# Substitutions in a minibinder against a fungal chitinase

The target, a chitinase from Sordariomycetes (possibly a single domain of it): MGYDYAGGFSNAAGHAANLYVNDGIPGSTPFSTDAAIRAYLAAGVPANKIVLGMPLYGRSFQNTAGLGGTFNGIGQGKWDEGVWDYKDLPRSASAKMYCDNKAQGCYSYDSSTRELISFDTPEVVKQKVAYVKKSGLGGSMFWEASGDRSGACSLIGTSNDALQFLNKSENWLAYPASRYRNIASGLRG

The starting 63-residue minibinder: SDDDEIFEARDVNGDGTFVIVYEPDGDIRVFFIDEDGDVTEVDASKVWVMVDINGNVYAGERN

Co-folded model of the target and the binder:
Amino acid sequence: MGYDYAGGFSNAAGHAANLYVNDGIPGSTPFSTDAAIRAYLAAGVPANKIVLGMPLYGRSFQNTAGLGGTFNGIGQGKWDEGVWDYKDLPRSASAKMYCDNKAQGCYSYDSSTRELISFDTPEVVKQKVAYVKKSGLGGSMFWEASGDRSGACSLIGTSNDALQFLNKSENWLAYPASRYRNIASGLRG
Amino acid sequence: SDDDEIFEARDVNGDGTFVIVYEPDGDIRVFFIDEDGDVTEVDASKVWVMVDINGNVYAGERN
Repeated sequence: MGYDYAGGFSNAAGHAANLYVNDGIPGSTPFSTDAAIRAYLAAGVPANKIVLGMPLYGRSFQNTAGLGGTFNGIGQGKWDEGVWDYKDLPRSASAKMYCDNKAQGCYSYDSSTRELISFDTPEVVKQKVAYVKKSGLGGSMFWEASGDRSGACSLIGTSNDALQFLNKSENWLAYPASRYRNIASGLRG
Repeated sequence: SDDDEIFEARDVNGDGTFVIVYEPDGDIRVFFIDEDGDVTEVDASKVWVMVDINGNVYAGERN
């Protein structure tokens, strides 16, 4: 698993999918992806059979002073309490983005509502892909497709581009555009 | 729409192809094309996507 490290069950507003621990901010990294991967390797799982999971959603914490702070409530969320689709984050124009470069985890914080939401950005995904390559892992996995953004902000696309840059050999073939446009519109022409 | 971005993924079980469509309004729709070319729409919120280090893209549905 590469996510769900923090949420309503936590003692502090923290990173939900951080790659590394940041001991400099107590309570912010109760778990890390690096620790989980090292545990699988120590148990004898071949590195190339491990796929690094990445969330297409964020987890919110309400009534908090920020990362590592106490919180009260996690909010309604979209799909589950405290869970928001990546494509809808940040939730407001007044929310500011922050990134913890030691943990390789990002979040938005809205000081007016005192809401913190932990979620991955394209930059974090690039760091996780670099980790996949360096560690000899099998690839990236995303949950779930409806939460992604298009274009340069696509997390699936970011991971694919970063992996395919080194493996330019071959592409998944494009189908004729008229066929897919007809399918996407619900018509076959 | 005519401007939809499309992302293709092989079925992890080898039974067909998933097509992930990024609509301009931000909605994402997913279609499955079986070996006979028949197309069905699947619930995008149940679809996982994997990209391996060899450039292969896979997808599947969670039951």

The site centres on the target strand from G139 to W143 and the stretch that follows, through S146 to G151. Binder strand 5 pairs with it, using backbone hydrogen bonds from V47, V49 and V51 to target A145, F142 and S140. All structures and binding changes here come from a model's assessment of each interface, not from measurement.

Each variant is built on, and compared with, the reference, meaning the best design so far. Substitutions are always in the binder.

## Strands 1 to 3 and the rim

Together, F7L, E8K, Y22N and F31L are predicted to impair binding severely. Binder Y22 hydrogen-bonds to target D148 and lies against D148, R149 and S150, whereas the shorter asparagine reaches only S150. L7 trades target I156 for N171, K8 trades Y175 for a backbone bond to N171, and L31 meets target Y180. Losing the tyrosine's broad face is a plausible cost, though it is not isolated. The starting design remains the reference.

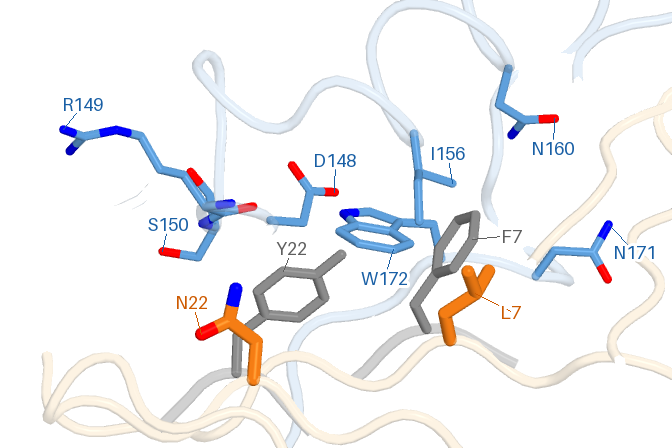
Y22N and F7L near target D148, R149, S150, I156 and W172, with old side chains gray, new ones orange and target residues blue. These views use one predicted model apiece and draw its polar contacts as dashes; the text counts only contacts that most of the models share.

D15K with V57N is predicted to improve binding, and this variant becomes the reference. Binder position 15 has no stable contact as either residue, and position 57 only grazes target N160 before and after. Binder M50 even loses its contact with target M141. An amide may suit the neighbourhood of N160 better than valine, but the contacts do not explain the gain.

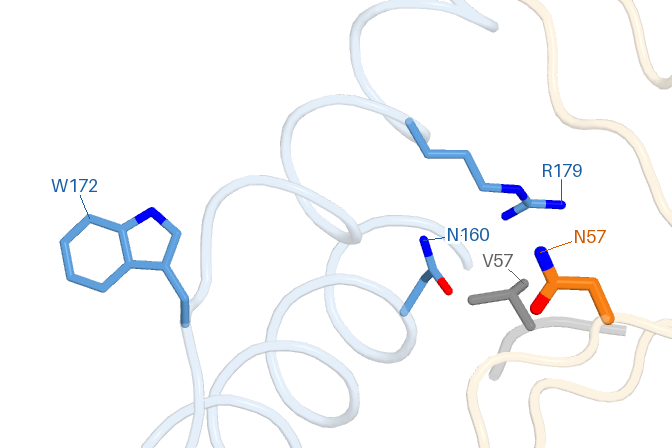
V57N with target N160, W172 and R179.

The combination D3Y, E8L and V30L impairs predicted binding and is dropped. In place of an aspartate with no steady partner, binder Y3 rests on target A174, Y175 and P176, while positions 8 and 30 stay marginal. Elsewhere, binder V39 and N57 gain contacts, but E5 stops leaning on target S150 and G26 loses its backbone bond to target K87. The new contacts at the rim may not repay those losses.

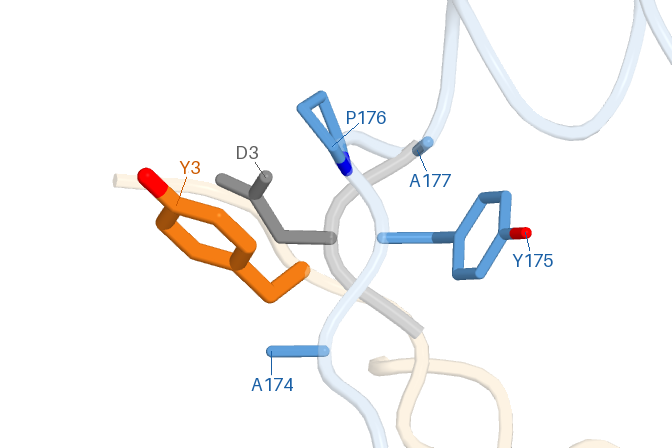
D3Y beside target A174 to A177, with the old binder laid onto the new pose.

## Strand 5 and its surroundings

W48L and V49W, taken together, are predicted to impair binding, so neither is kept. Binder position 48 still meets target M141 and W143, and position 49 keeps its backbone bond to target F142 and its contact with I156. Yet the binder shifts, gaining contacts at M50 and N57 while losing those from F7 to target N160 and G26 to K87. Moving bulk from one side of the strand to the other may spoil the fit.

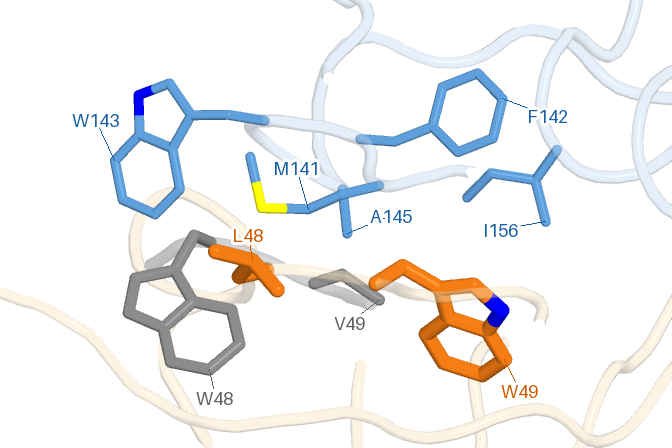
V49W and W48L against target M141, F142, W143, A145 and I156.

A large drop in predicted binding follows E5F, V30E and V47M. The model cannot place this variant with confidence, so there are no new contacts to read. In the retained reference, binder E5 hydrogen-bonds to the backbone of target G151, which a phenylalanine side chain cannot do, and V47 fits against target A145. Glutamate at position 30 also puts a charge near that alanine. Any of these could contribute.

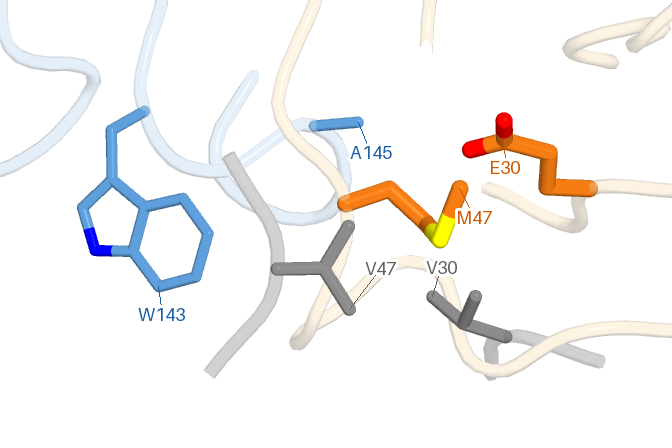
V47M and V30E near target W143 and A145.

I6F with G26E is predicted to impair binding and is set aside. Binder F6 reaches target Y180, where the reference's isoleucine has no stable contact, but E26 lacks the glycine's backbone bond to target K87. Binder D27 forms a salt bridge with that lysine instead, and F31 meets target L187. Glycine allows backbone shapes that other residues resist, which may matter at position 26.

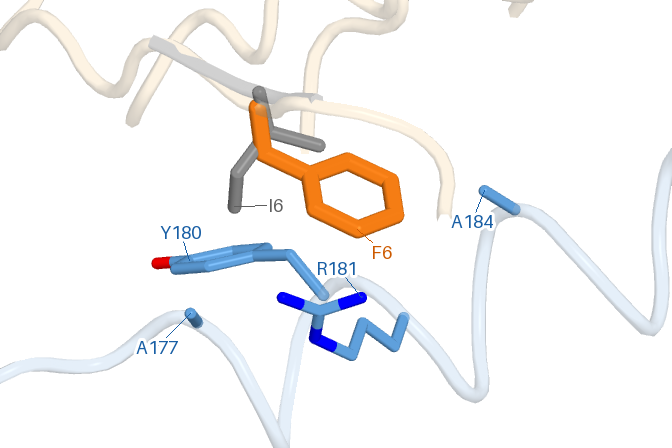
I6F near target A177, Y180, R181 and A184, with the old binder laid onto the new pose.

Predicted binding improves with F7L, I28V, D38N and M50F, and all four pass into the new reference. Binder M50 touches only target V51, while F50 also covers G138, G139 and S140. Glycines leave backbone exposed, a good resting place for a flat ring. Binder L7 keeps target I156 but not N160, V28 keeps S146, and position 38 stays out of contact.

The binder also shifts. Its V51 moves from target N160 and L163 to F142, its N57 hydrogen-bonds to N160, and its I53 loses a backbone bond to G138. F50 is the likeliest contributor, though it is not tested alone. F7L, also present in the first variant, is evidently tolerable in this company.

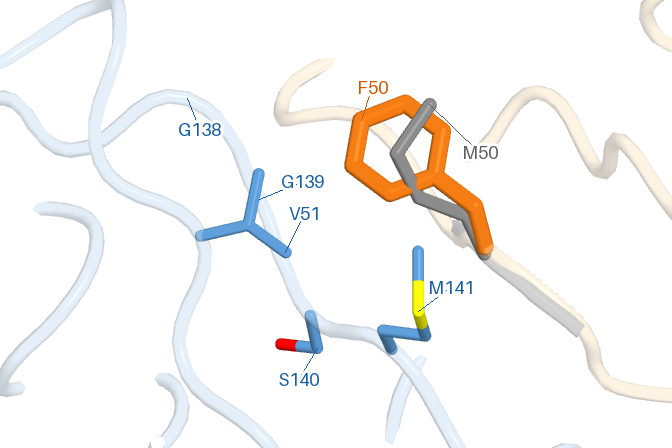
M50F against target V51 and G138 to M141.

## The loop leading into strand 5

The variant with N13D, V39T and S45R is predicted to improve binding and takes over as the reference. Binder positions 13 and 39 make no stable contact before or after. S45 only brushes the target, but R45 lies against target W79 and E144, and binder F50 now reaches target M141 too. A long, positively charged side chain suits an aromatic ring beside an acid, so the arginine plausibly helps, although no salt bridge is seen.

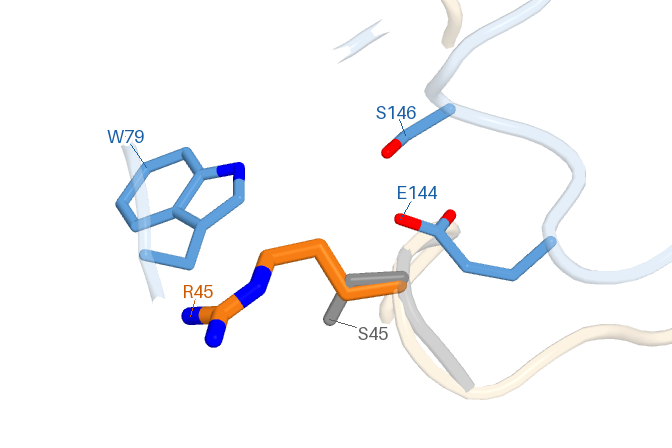
S45R with target W79, E144 and S146, with the old binder laid onto the new pose.

S1A plus A44I is predicted to impair binding, leaving the reference unchanged. The binder's first residue stays clear of the target. A44 sits against target S146 and shares a backbone hydrogen bond with it, while I44 adds contact with target W79 but loses that bond. The binder shifts, parting its G26 from target K87 and its F50 from M141. The larger side chain probably holds the two backbones apart.

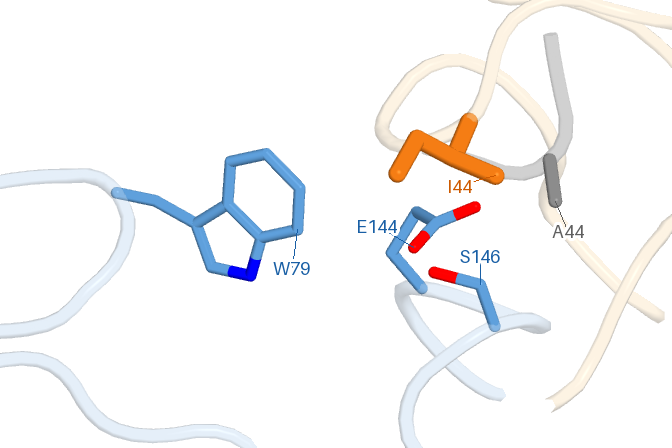
A44I beside target W79, E144 and S146.

For D2H with A44Y, the model predicts impaired binding, and the pair is not kept. Binder position 2 has no stable contact either way. Like isoleucine, Y44 reaches target W79 and gives up the backbone bond to S146. In the shifted complex, binder R45 and K46 hydrogen-bond to target E144, and a salt bridge from D27 replaces the G26 bond to target K87. These gains apparently cannot make up for the close approach that alanine allows.

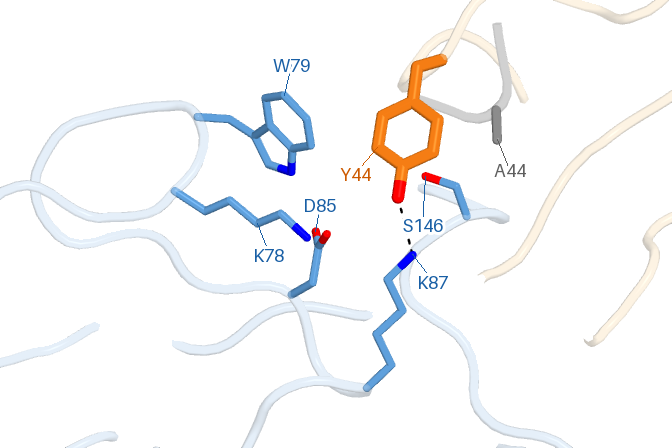
A44Y near target W79, K87 and S146, with the old binder laid onto the new pose.

D2L, D27W, V28E and R45F are predicted to impair binding heavily and are discarded. Binder L2 stays clear, and W27, like the aspartate, hardly meets target K87. E28 keeps the valine's contact with S146 and adds a salt bridge to K87 and a hydrogen bond to the D148 backbone. F45 keeps target W79 but exchanges E144 for S146, and the shifted binder loses the contact between its F50 and target M141. Removing the arginine and partly burying a charge could both be costly.

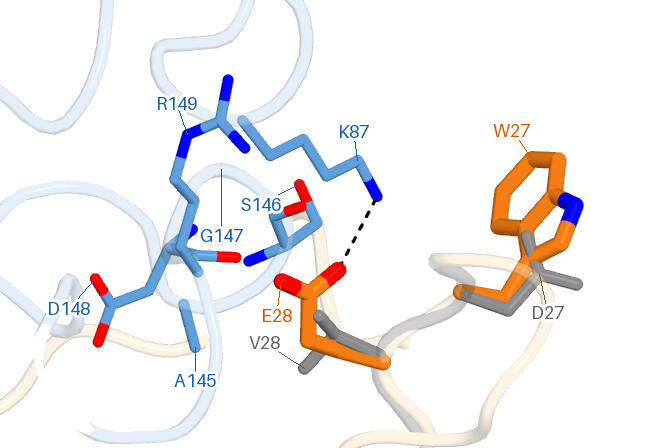
V28E and D27W near target K87 and A145 to R149, with the old binder laid onto the new pose.

## Along the paired strand and its flanks

Combining A44I with V49E sharply impairs predicted binding, and the reference stands. No reliable placement emerges for this variant. A44I has already accompanied a smaller loss, which suggests an added penalty from E49. Binder V49 lies against target I156 while its backbone pairs with F142, and a carboxylate in that hydrophobic spot would have little to replace the water it sheds.

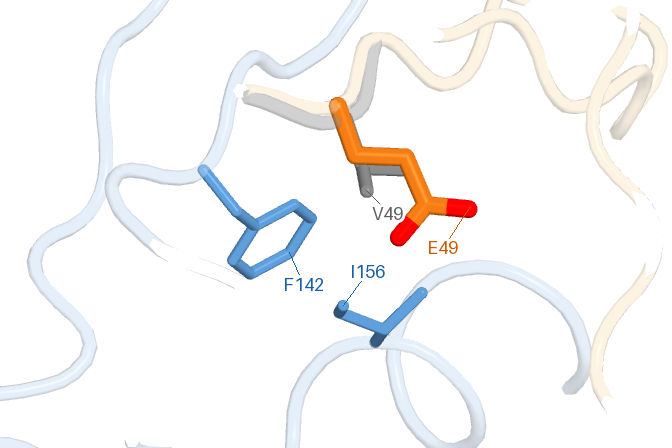
V49E next to target F142 and I156.

E8K, A44V and V47F are predicted to impair binding greatly, and none is carried forward. Binder K8 gains a backbone bond to target N171, but V44 loses the one to S146, so even valine seems too large here. F47 keeps its backbone bond to target A145 and adds one to E144, yet no longer nestles against A145 as valine does. The binder shifts and its F50 leaves target M141, consistent with crowding at positions 44 and 47.

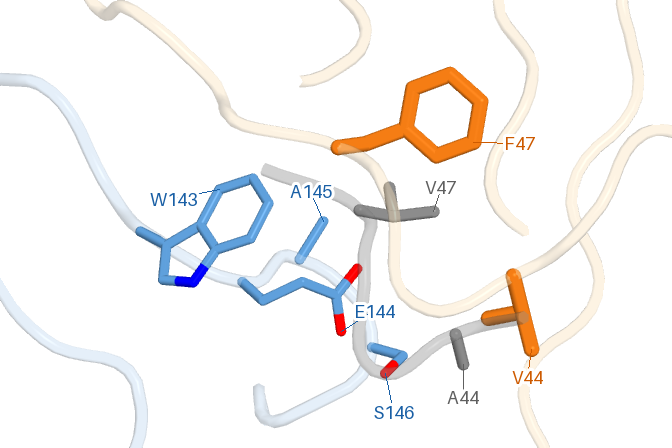
V47F and A44V along target W143 to S146.

With E5R, V47E, D52F and N54Q, predicted binding is far weaker, and the reference is retained. The model finds no dependable arrangement, so only the old contacts offer clues. Binder E5 engages target S150 and G151, V47 rests on A145, D52 skims G138, G139 and L163, and N54 lies against W172. A charge at the snug, nonpolar position 47 is a reasonable suspect, but the four effects cannot be separated.

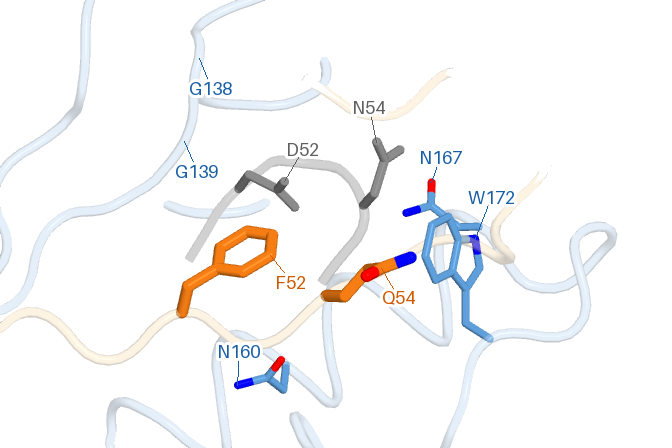
D52F and N54Q near target G138, G139, N160, N167 and W172, with the variant laid onto the earlier design's pose.

The model predicts that T17S, Y22H, V47F and W48V strongly impair binding, so they are dropped. Binder position 17 remains out of contact. H22 still covers target D148 to S150 but lacks the tyrosine's hydrogen bond to D148, and V48 still meets M141 and W143, with a much smaller side chain. F47 again keeps the backbone bond to A145 without the valine's close fit. Binder A44 also loses its hold on target S146, and F50 leaves S140, suggesting that the disturbance spreads along the strand.

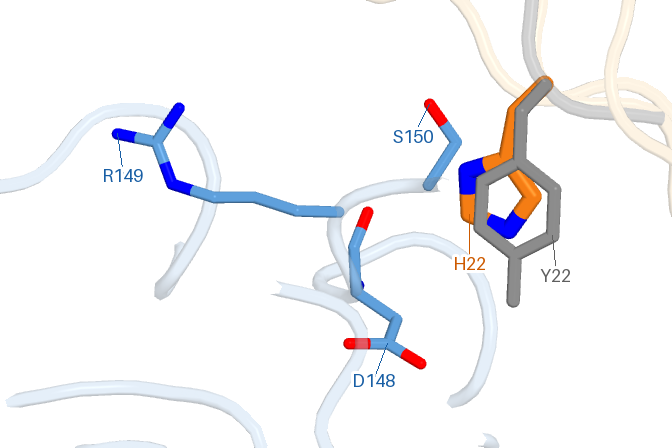
Y22H against target D148, R149 and S150, with the old binder laid onto the new pose.

E5P, E8K and V49L together are predicted to impair binding and are not adopted. Binder P5 still touches target S150 but loses the hydrogen bond to G151, and position 8 makes no stable contact. L49 keeps the valine's contacts and adds target A145. However, the binder shifts, its A44 loses the backbone bond to S146, and its F50 slips off S140 and M141. As with tryptophan, extra bulk at position 49 may unseat its neighbours.

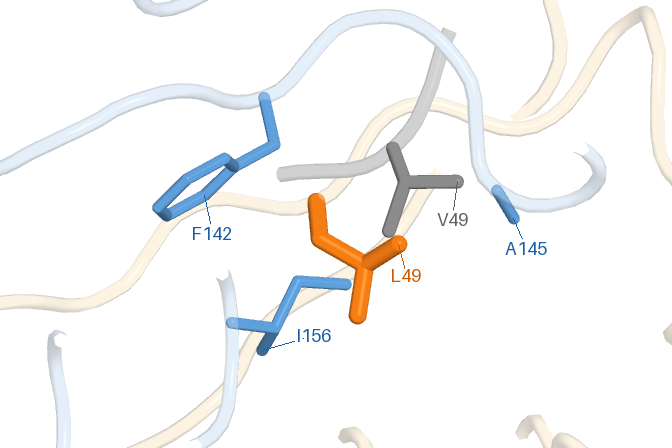
V49L with target F142, A145 and I156.

Predicted binding is markedly impaired by L7Y, R45G and I53E, and the reference holds. Binder Y7 keeps target I156 and adds G157, while G45 gives up the arginine's contacts with W79 and E144. I53 lies against target K133 and hydrogen-bonds through its backbone to N167. In the shifted complex, E53 has only a backbone bond to G138 and forms no salt bridge with the lysine. Lost side-chain contact at both ends of strand 5 probably contributes.

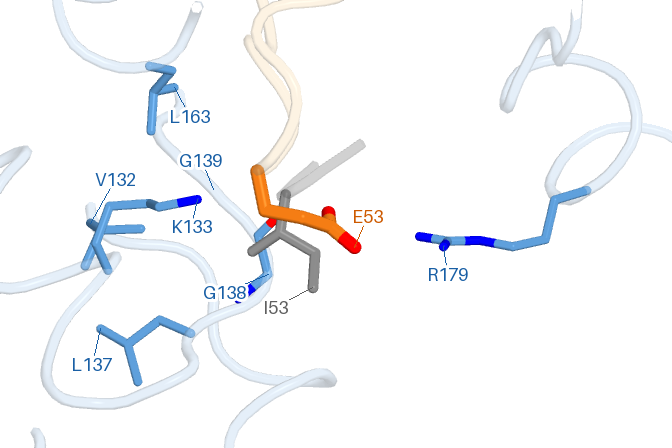
I53E near target V132, K133, L137, G138 and G139.

## What this target wants

The best design carries F7L, N13D, D15K, I28V, D38N, V39T, S45R, M50F and V57N. Its interface is modelled with confidence, and it is predicted to bind far better than the start.

Its sequence: SDDDEILEARDVDGKGTFVIVYEPDGDVRVFFIDEDGNTTEVDARKVWVFVDINGNNYAGERN

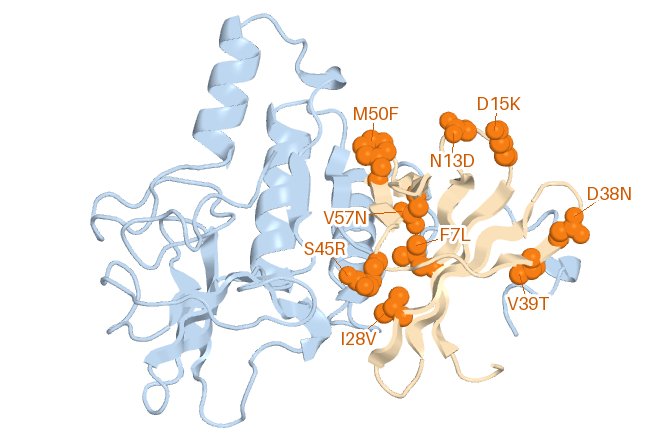
The whole final complex, with the target pale blue, the binder pale orange and side chains that differ from the start as orange spheres.

The predictions favor a binder that pairs closely with the target backbone, with binder positions 44, 47, 49 and 51 bonded to target S146, A145, F142 and S140. Compact side chains suit this pairing: alanine at 44 and valine at 47 and 49. Larger residues belong at binder position 48, where tryptophan meets target M141 and W143, at 50, where phenylalanine covers G138 to M141, and at 45, where arginine lies against W79 and E144.

Around this core, the favored design keeps Y22 on target D148 to S150, E5 bonded to G151, G26 beside K87, I53 against K133 and N57 bonded to N160. Because substitutions always came in groups, these preferences are inferences. The predictions argue against bulk or negative charge at binder positions 47 and 49, anything larger than alanine at 44, and extra rim contacts or salt bridges that come at the expense of existing backbone hydrogen bonds.